Our target was orotate phosphoribosyltransferase, an enzyme of pyrimidine synthesis, from the Bacteroidota/Chlorobiota group. The site on it mixed aromatic and aliphatic side chains with many arginines, spread over helices, strands and loops.

Here is the target: MPQSALNSTAYAELLDLGRRLYDRALVRREQELITDPRGQPIGWLLDTRMPMLDGALFREVGSVVASRLRSRGVSQVVGFGFGAFPLVTSVLSAESHPAFLGGFVREQRKPHGRRRLVEGPLDRSRPVVLVDDILNSGRTASRAVALLRNDGFRVDGLMTLFNFTWSGGRARMEAQGLWVDTLLDLNLRDSQPGSSDSY

And here is the starting minibinder, 85 residues with three helices: METLEEAFDRMLEELRAALARGEDVDEEIDEGYEFIQRAIYALAWEASERGEPFDPSVDLPVSPELQARLEAVQRALDELEARAR

The predicted pose of the binder on its target:
Amino acid sequence: MPQSALNSTAYAELLDLGRRLYDRALVRREQELITDPRGQPIGWLLDTRMPMLDGALFREVGSVVASRLRSRGVSQVVGFGFGAFPLVTSVLSAESHPAFLGGFVREQRKPHGRRRLVEGPLDRSRPVVLVDDILNSGRTASRAVALLRNDGFRVDGLMTLFNFTWSGGRARMEAQGLWVDTLLDLNLRDSQPGSSDSY
Amino acid sequence: METLEEAFDRMLEELRAALARGEDVDEEIDEGYEFIQRAIYALAWEASERGEPFDPSVDLPVSPELQARLEAVQRALDELEARAR
Repeated sequence: MPQSALNSTAYAELLDLGRRLYDRALVRREQELITDPRGQPIGWLLDTRMPMLDGALFREVGSVVASRLRSRGVSQVVGFGFGAFPLVTSVLSAESHPAFLGGFVREQRKPHGRRRLVEGPLDRSRPVVLVDDILNSGRTASRAVALLRNDGFRVDGLMTLFNFTWSGGRARMEAQGLWVDTLLDLNLRDSQPGSSDSY
Repeated sequence: METLEEAFDRMLEELRAALARGEDVDEEIDEGYEFIQRAIYALAWEASERGEPFDPSVDLPVSPELQARLEAVQRALDELEARAR
């Protein structure tokens, strides 16, 4: 009852932050030429570095995300991929008791196969949450979950700034037992509810 | 310069070739999802040029022809993932 009202206010503030991050992240064509993976110009990208390297937004994101993670009983964040780096560090910078611990999952290709690295002062006796800037298909996050679990970590959830809903990544991560929390869902007309890739 | 529709058609050809190959397709699956993400950026920018600010919490309208292409790419990705595991 009072908790429901507080959740609604917190949700509205999260949505507002997500929209401000999005407005700063959308790179317009006249500012930068961006190509698809084959070198064809298709315009632009959602560049989360633009808002996250603004110190005021960096601190605000870190405070908001840290608060939400603490309410879920988690104080360890693990990034995967390059875009996660500012998000991990923003959370670590927030005032928190207990203080957050951070880490990164790296996957290296070597002539003799792949080498998995989980870096950071993480405590395996406590749960971790994955963080990244954008959730798309969830395939990269799934690989990070597998690496962390093989290294003895309990992975409780995934926290991202944005979620591209059409790629079905939320459902993929939830099917693996993770909760998923995002600041802003990015929609394109969903064609089929419940498909692995609703897009 | 390639149109968005032509880019979708080319992506579909590549996904269908990966289906025919039947193995070592993870990279093509990842590329297909990244392609859809970038196509949405293109649509958002085009809407902005028409003076229609993109609100990411509201569905972005697409033409029936583009919607069919989006659905075709999604189906190819679903089939690739089902076949891979």

Every structure and binding outcome here came from prediction, and none was measured. A script made each mutant from the best design so far, which I'll call the baseline.

## Y33S+A42V

Tyr33, on the binder's second helix, lay against the target's Ser137, Arg139 and Ser167, while Ala42 grazed target Ile42 and Trp44. With Y33S+A42V, predicted binding fell sharply against the baseline. No reliable complex emerged. Losing the broad aromatic ring was a plausible cause, though neither edit was tested alone.

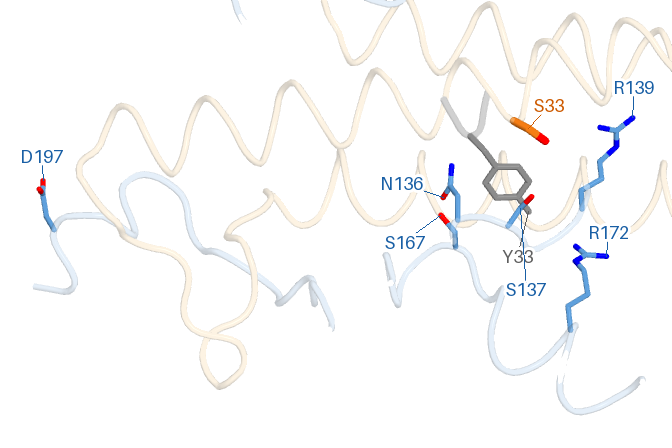
Y33S, with the old side chain gray, the new one orange, and target residues including Asn136, Ser137, Arg139 and Ser167 blue. Only one of the repeated predictions is pictured each time, with dashes for its possible hydrogen bonds; some don't hold up in repeat predictions, and the text doesn't count them.

## Q37T+W45V

Further along that helix, Gln37 hydrogen-bonded to target Asn136, and Trp45 rested on target Arg28 and Trp44. This mutant was predicted to lower affinity. Thr37 kept the bond, while Val45 met target Leu26 and Trp44 in a shifted pose. Valine may have been too small to replace tryptophan.

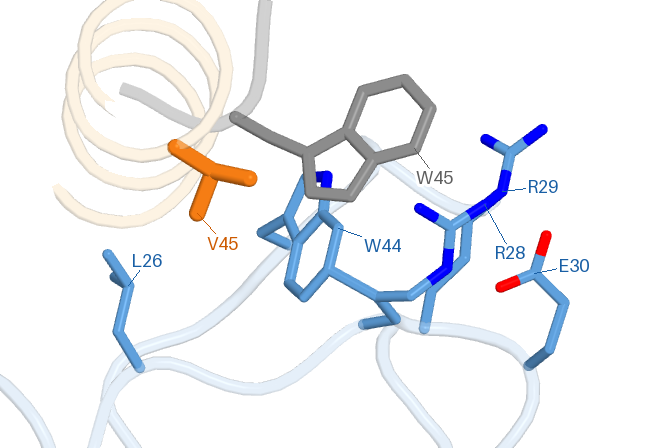
W45V beside target Leu26, Arg28 and Trp44.

## E31P+E81F

Both binder glutamates formed salt bridges, Glu31 with target Arg38, and Glu81, on the third helix, with target Arg139 and Arg172. If these edits went in, the prediction said, binding would weaken greatly. The binder could not be placed with confidence. Both charges were gone, and proline may also have distorted the second helix.

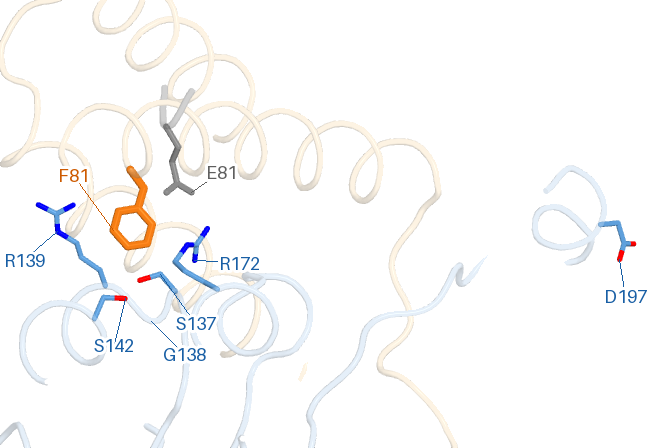
E81F near target Arg139 and Arg172.

## A39Q+E81R

Ala39, on the second helix, just brushed target Ile42, and Glu81 paired with target Arg139 and Arg172. Modelled binding dropped far below the baseline, leaving no dependable pose. I suspect repulsion between arginines, though the larger Gln39 could have contributed.

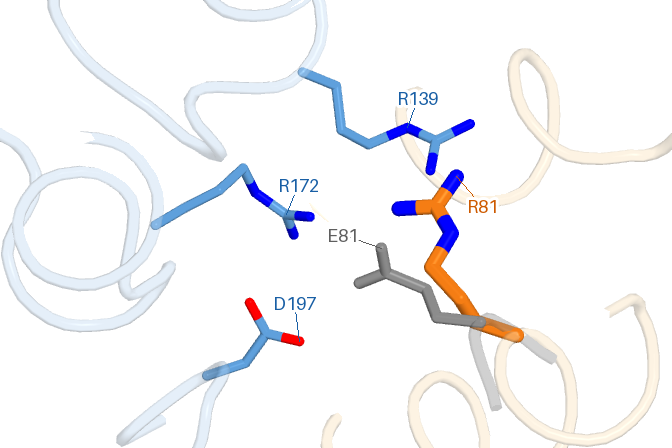
E81R laid onto the earlier pose, near target Arg139 and Arg172.

## E2L+D30R

Glu2, at the binder's amino terminus, hardly reached target Gln40, whereas Asp30, on the second helix, bridged target Arg139 and Arg143. The mutant was computed to be strongly affinity-lowering. Its placement was uncertain, most plausibly because a positive charge had replaced those arginines' acidic partner.

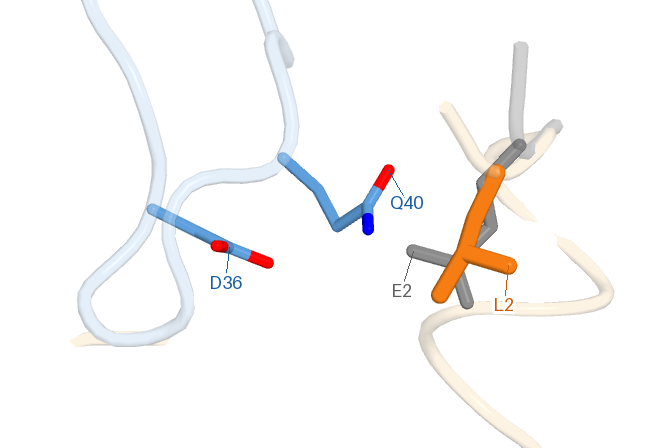
E2L laid onto the earlier pose, beside target Asp36 and Gln40.

## D55Q

Asp55, in the long loop after the binder's second helix, made only glancing contact with target Arg19. With glutamine there, binding was expected to weaken. The pose moved, Gln55 skimmed target Arg189, and binder Ser57 lost its hydrogen bond to target Arg19. The negative charge may have helped position the loop.

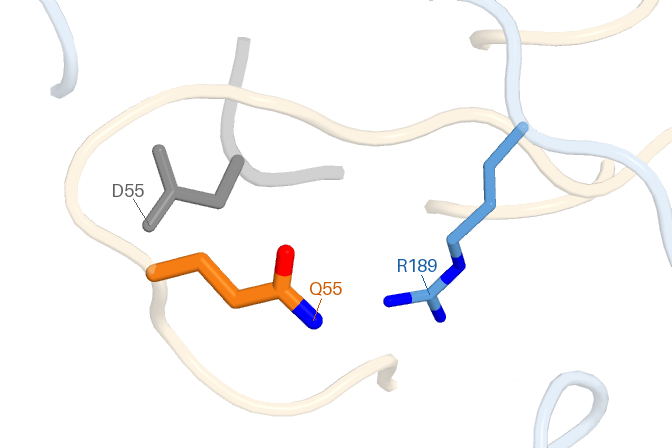
D55Q near target Arg189, with the old binder laid onto the new pose.

## E31D+I40V

On the second helix, Glu31 paired with target Arg38, and Ile40 sat against target Trp166 and Leu188. Shortening both left predicted binding flat, and the baseline stayed. Asp31 touched Arg38 without a salt bridge, and Val40 kept only Leu188, suggesting that the lost contacts were dispensable here.

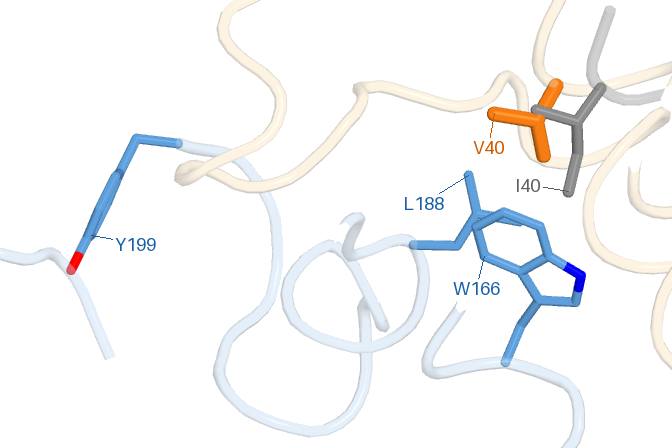
I40V beside target Trp166 and Leu188.

## Y41E+A44M

Also on the second helix, Tyr41 covered target Trp44, Leu45, Leu46 and Phe164, while Ala44 scarcely reached target Tyr22. The mutant was predicted to enhance affinity and became the baseline. Glu41 retained contact with Leu46 and Phe164, and binder Met44 now pressed against Tyr22. Methionine's nonpolar reach plausibly suited this hydrophobic patch, but the edits were never separated.

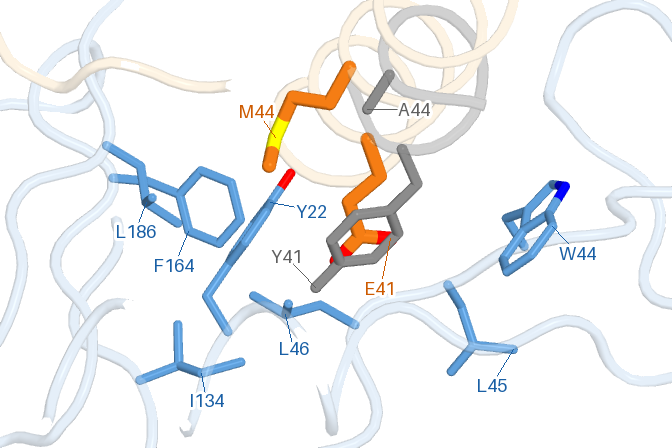
Y41E+A44M among target Tyr22, Trp44, Leu46 and Phe164.

## I29G+L70F

Ile29, on the second helix, leaned on target Arg139, and Leu70, on the third, now touched target Trp166. With these edits introduced, binding was expected to weaken. Gly29 nearly lost Arg139, and Phe70 met target Leu188 instead of Trp166. Lost packing or a helix loosened by glycine could explain that.

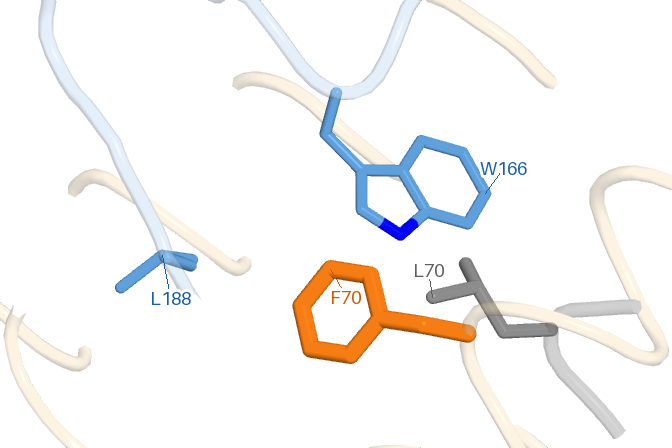
L70F beside target Trp166 and Leu188.

## L43S

Leu43, on the second helix, only grazed target Leu188. With serine there, predicted binding rose above the baseline, and the edit was kept. Ser43 made no lasting target contact, so its own contacts did not explain the gain. The effect may have been indirect: binder Gln37 regained a hydrogen bond to target Asn136, and binder Leu60 met target Leu186.

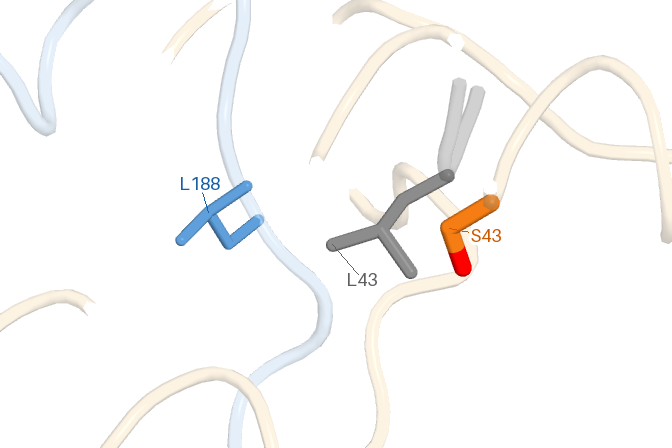
L43S near target Leu188.

## P56M

Pro56, in the binder's long loop, rested on target Tyr22 and shared a backbone hydrogen bond with target Asn187. The edit was computed to be affinity-lowering. Yet Met56 kept those contacts and added target Leu184 and Leu186. Perhaps proline's stiffness mattered more than extra packing.

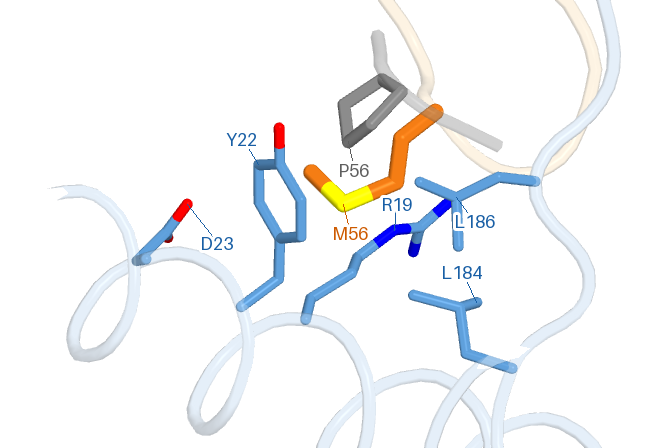
P56M among target Tyr22, Leu184 and Leu186.

## S48V+Q74D

Ser48, on the second helix, touched target Trp44, and Gln74, on the third, hydrogen-bonded to the backbone of target Ser167. Predicted binding went steeply down from the baseline, with no trustworthy pose. Aspartate is shorter and lacks glutamine's hydrogen-bond donor, while valine adds branched bulk, so either edit might have been responsible.

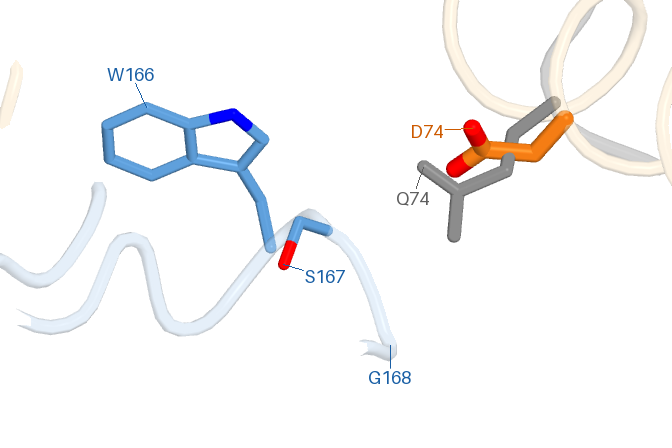
Q74D laid onto the earlier pose, beside target Trp166, Ser167 and Gly168.

## D59G

Asp59, in the long loop, lay against target Arg189. This mutant was predicted to preserve affinity and was not kept. Gly59 only skimmed the target, and binder Pro56 lost its backbone bond, but binder Phe54 and Val58 gained packing. Those changes may have cancelled out.

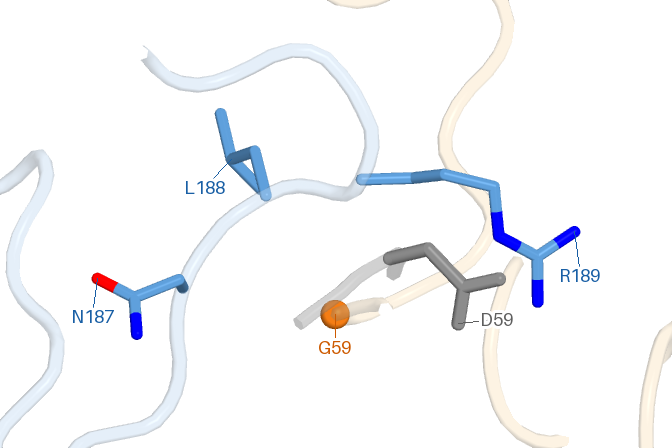
D59G beside target Asn187, Leu188 and Arg189.

## E81K

Binder Glu81 still bridged target Arg139 and Arg172. If lysine replaced it, the prediction said, binding would weaken drastically. No convincing complex remained. This edit isolated the position and agreed with the earlier phenylalanine and arginine mutants, suggesting that these target arginines needed an acidic partner.

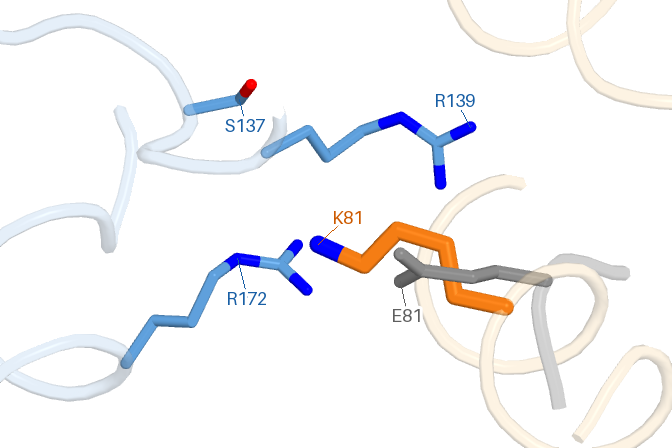
E81K laid onto the earlier pose, near target Arg139 and Arg172.

## S57D+Q67F

In the binder's loop, Ser57 hydrogen-bonded to target Arg19 and Asn187, while Gln67, on the third helix, touched target Leu188. Modelled binding fell against the baseline. Phe67 spread across target Leu188, Arg189 and Asp190, but Asp57 hardly met Arg19 despite their opposite charges. The lost hydrogen bonds may have outweighed the added packing.

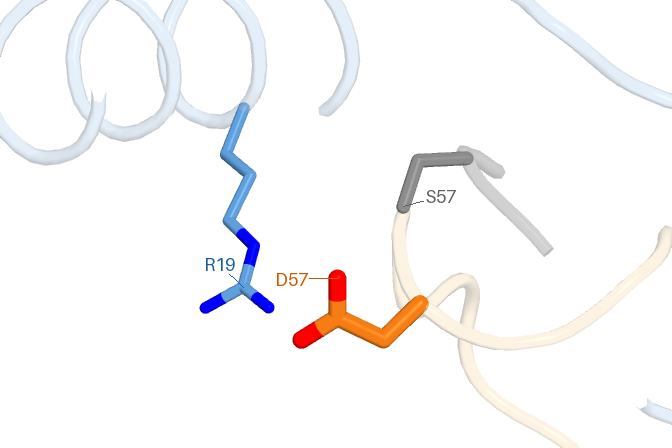
S57D near target Arg19, with the old binder laid onto the new pose.

## I40V+D59G

Binder Ile40 contacted target Trp166 and Leu188, and binder Asp59 touched target Arg189. The pair was computed to be affinity-preserving, so the baseline stood. Val40 kept Trp166 this time, and Gly59 made only faint contact. New loop packing may have offset the lost hydrogen bonds to target Asn187.

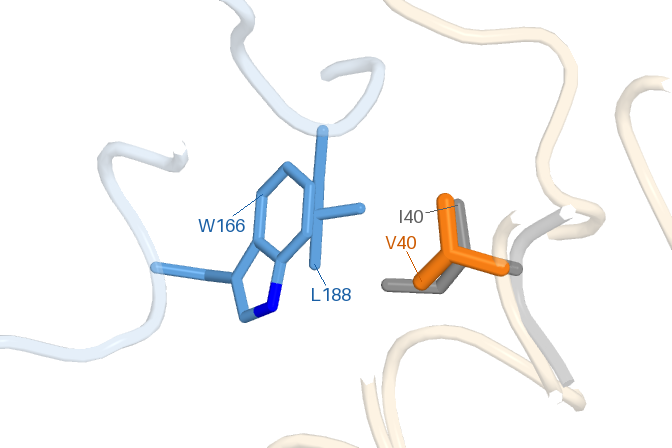
I40V with target Trp166 and Leu188.

## L4P+D59G

Leu4, early in the binder's first helix, rested on target Pro37 and Arg38, and Asp59 again lay on target Arg189. With both edits introduced, binding was expected to improve greatly, and this became the baseline. The pose shifted, Pro4 held no steady contact, and Gly59 made a backbone hydrogen bond to Arg189. Since D59G alone had been neutral, releasing the first helix may have let the loop settle differently, though L4P was never tried alone.

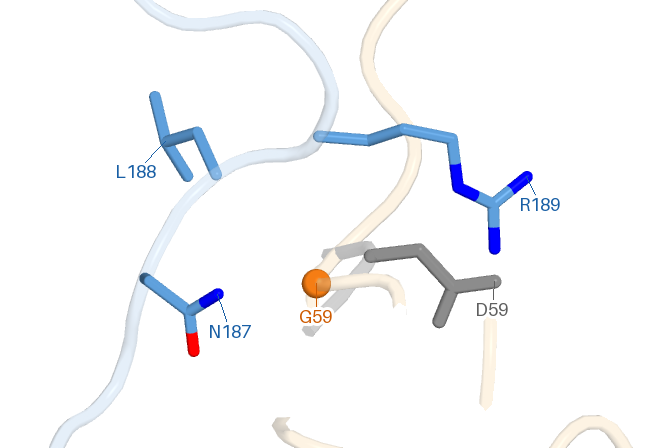
D59G alongside target Asn187, Leu188 and Arg189.

## E2Q+Q67F

Binder Glu2 now brushed target Arg38, and binder Gln67 lightly touched target Trp166 and Arg189 through Ser191. Predicted binding dropped far below the baseline. Gln2 stayed peripheral, while Phe67 pressed on target Leu188, Arg189 and Asp190. The pose moved, parting binder Tyr33 from target Ser167 and binder Ile36 from target Trp166. The ring may have displaced the second helix, but Q67F was never isolated.

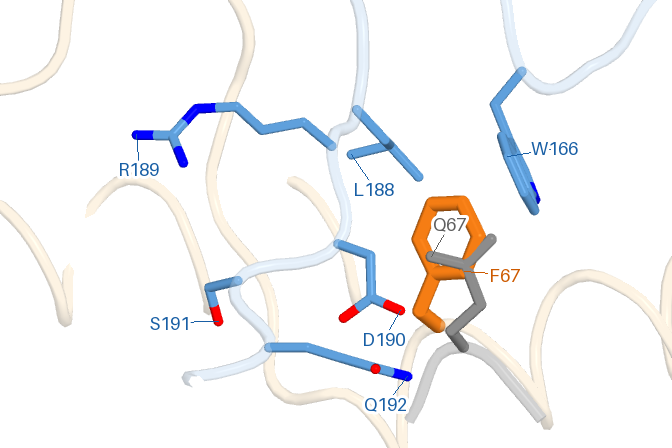
Q67F near target Trp166, Leu188, Arg189 and Asp190.

## What the predictions favored

The best design carried L4P+Y41E+L43S+A44M+D59G. It was predicted to bind far better than the start, with a confidently modelled interface.

Here is its sequence: METPEEAFDRMLEELRAALARGEDVDEEIDEGYEFIQRAIEASMWEASERGEPFDPSVGLPVSPELQARLEAVQRALDELEARAR

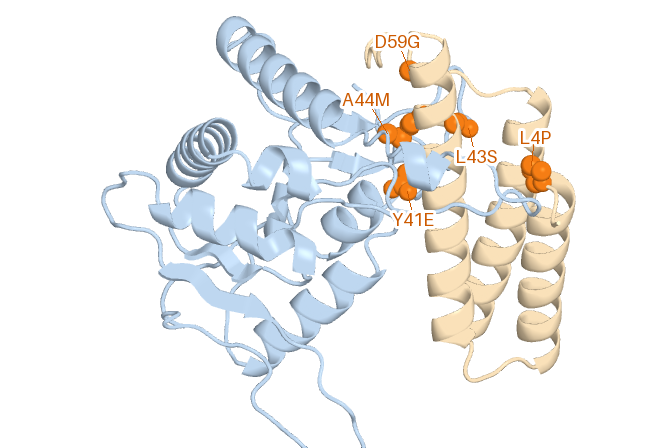
The whole final complex, with the target pale blue, the binder pale orange, and side chains that differ from the start as orange spheres.

So what did this target want? The predictions favored acids facing its Arg139, Arg143 and Arg172, supplied by binder Asp26, Asp30 and Glu81, with the clearest evidence for Glu81. Nearby, they favored keeping the binder's aromatic Tyr33 and hydrogen-bonding Gln74, although both were changed only in paired edits.

Nonpolar side chains carried much of the rest. Binder Ile36, Ile40 and Leu70 gathered around target Trp166, with valine tolerated at position 40. Binder Met44 reached target Tyr22, Leu26, Leu46 and Phe164, with binder Glu41 packing alongside. The binder's long loop added packing and backbone hydrogen bonds through Phe54, Pro56, Gly59 and Leu60, though glycine helped only together with Pro4. Just off the interface, serine was preferred to leucine at binder position 43.

The predictions disfavored mutants that put positive charge opposite the target's arginine cluster, proline or glycine in the second helix, or phenylalanine at binder positions 67 or 70. They also argued for keeping the loop's Asp55 and Pro56, even when a replacement touched more of the target.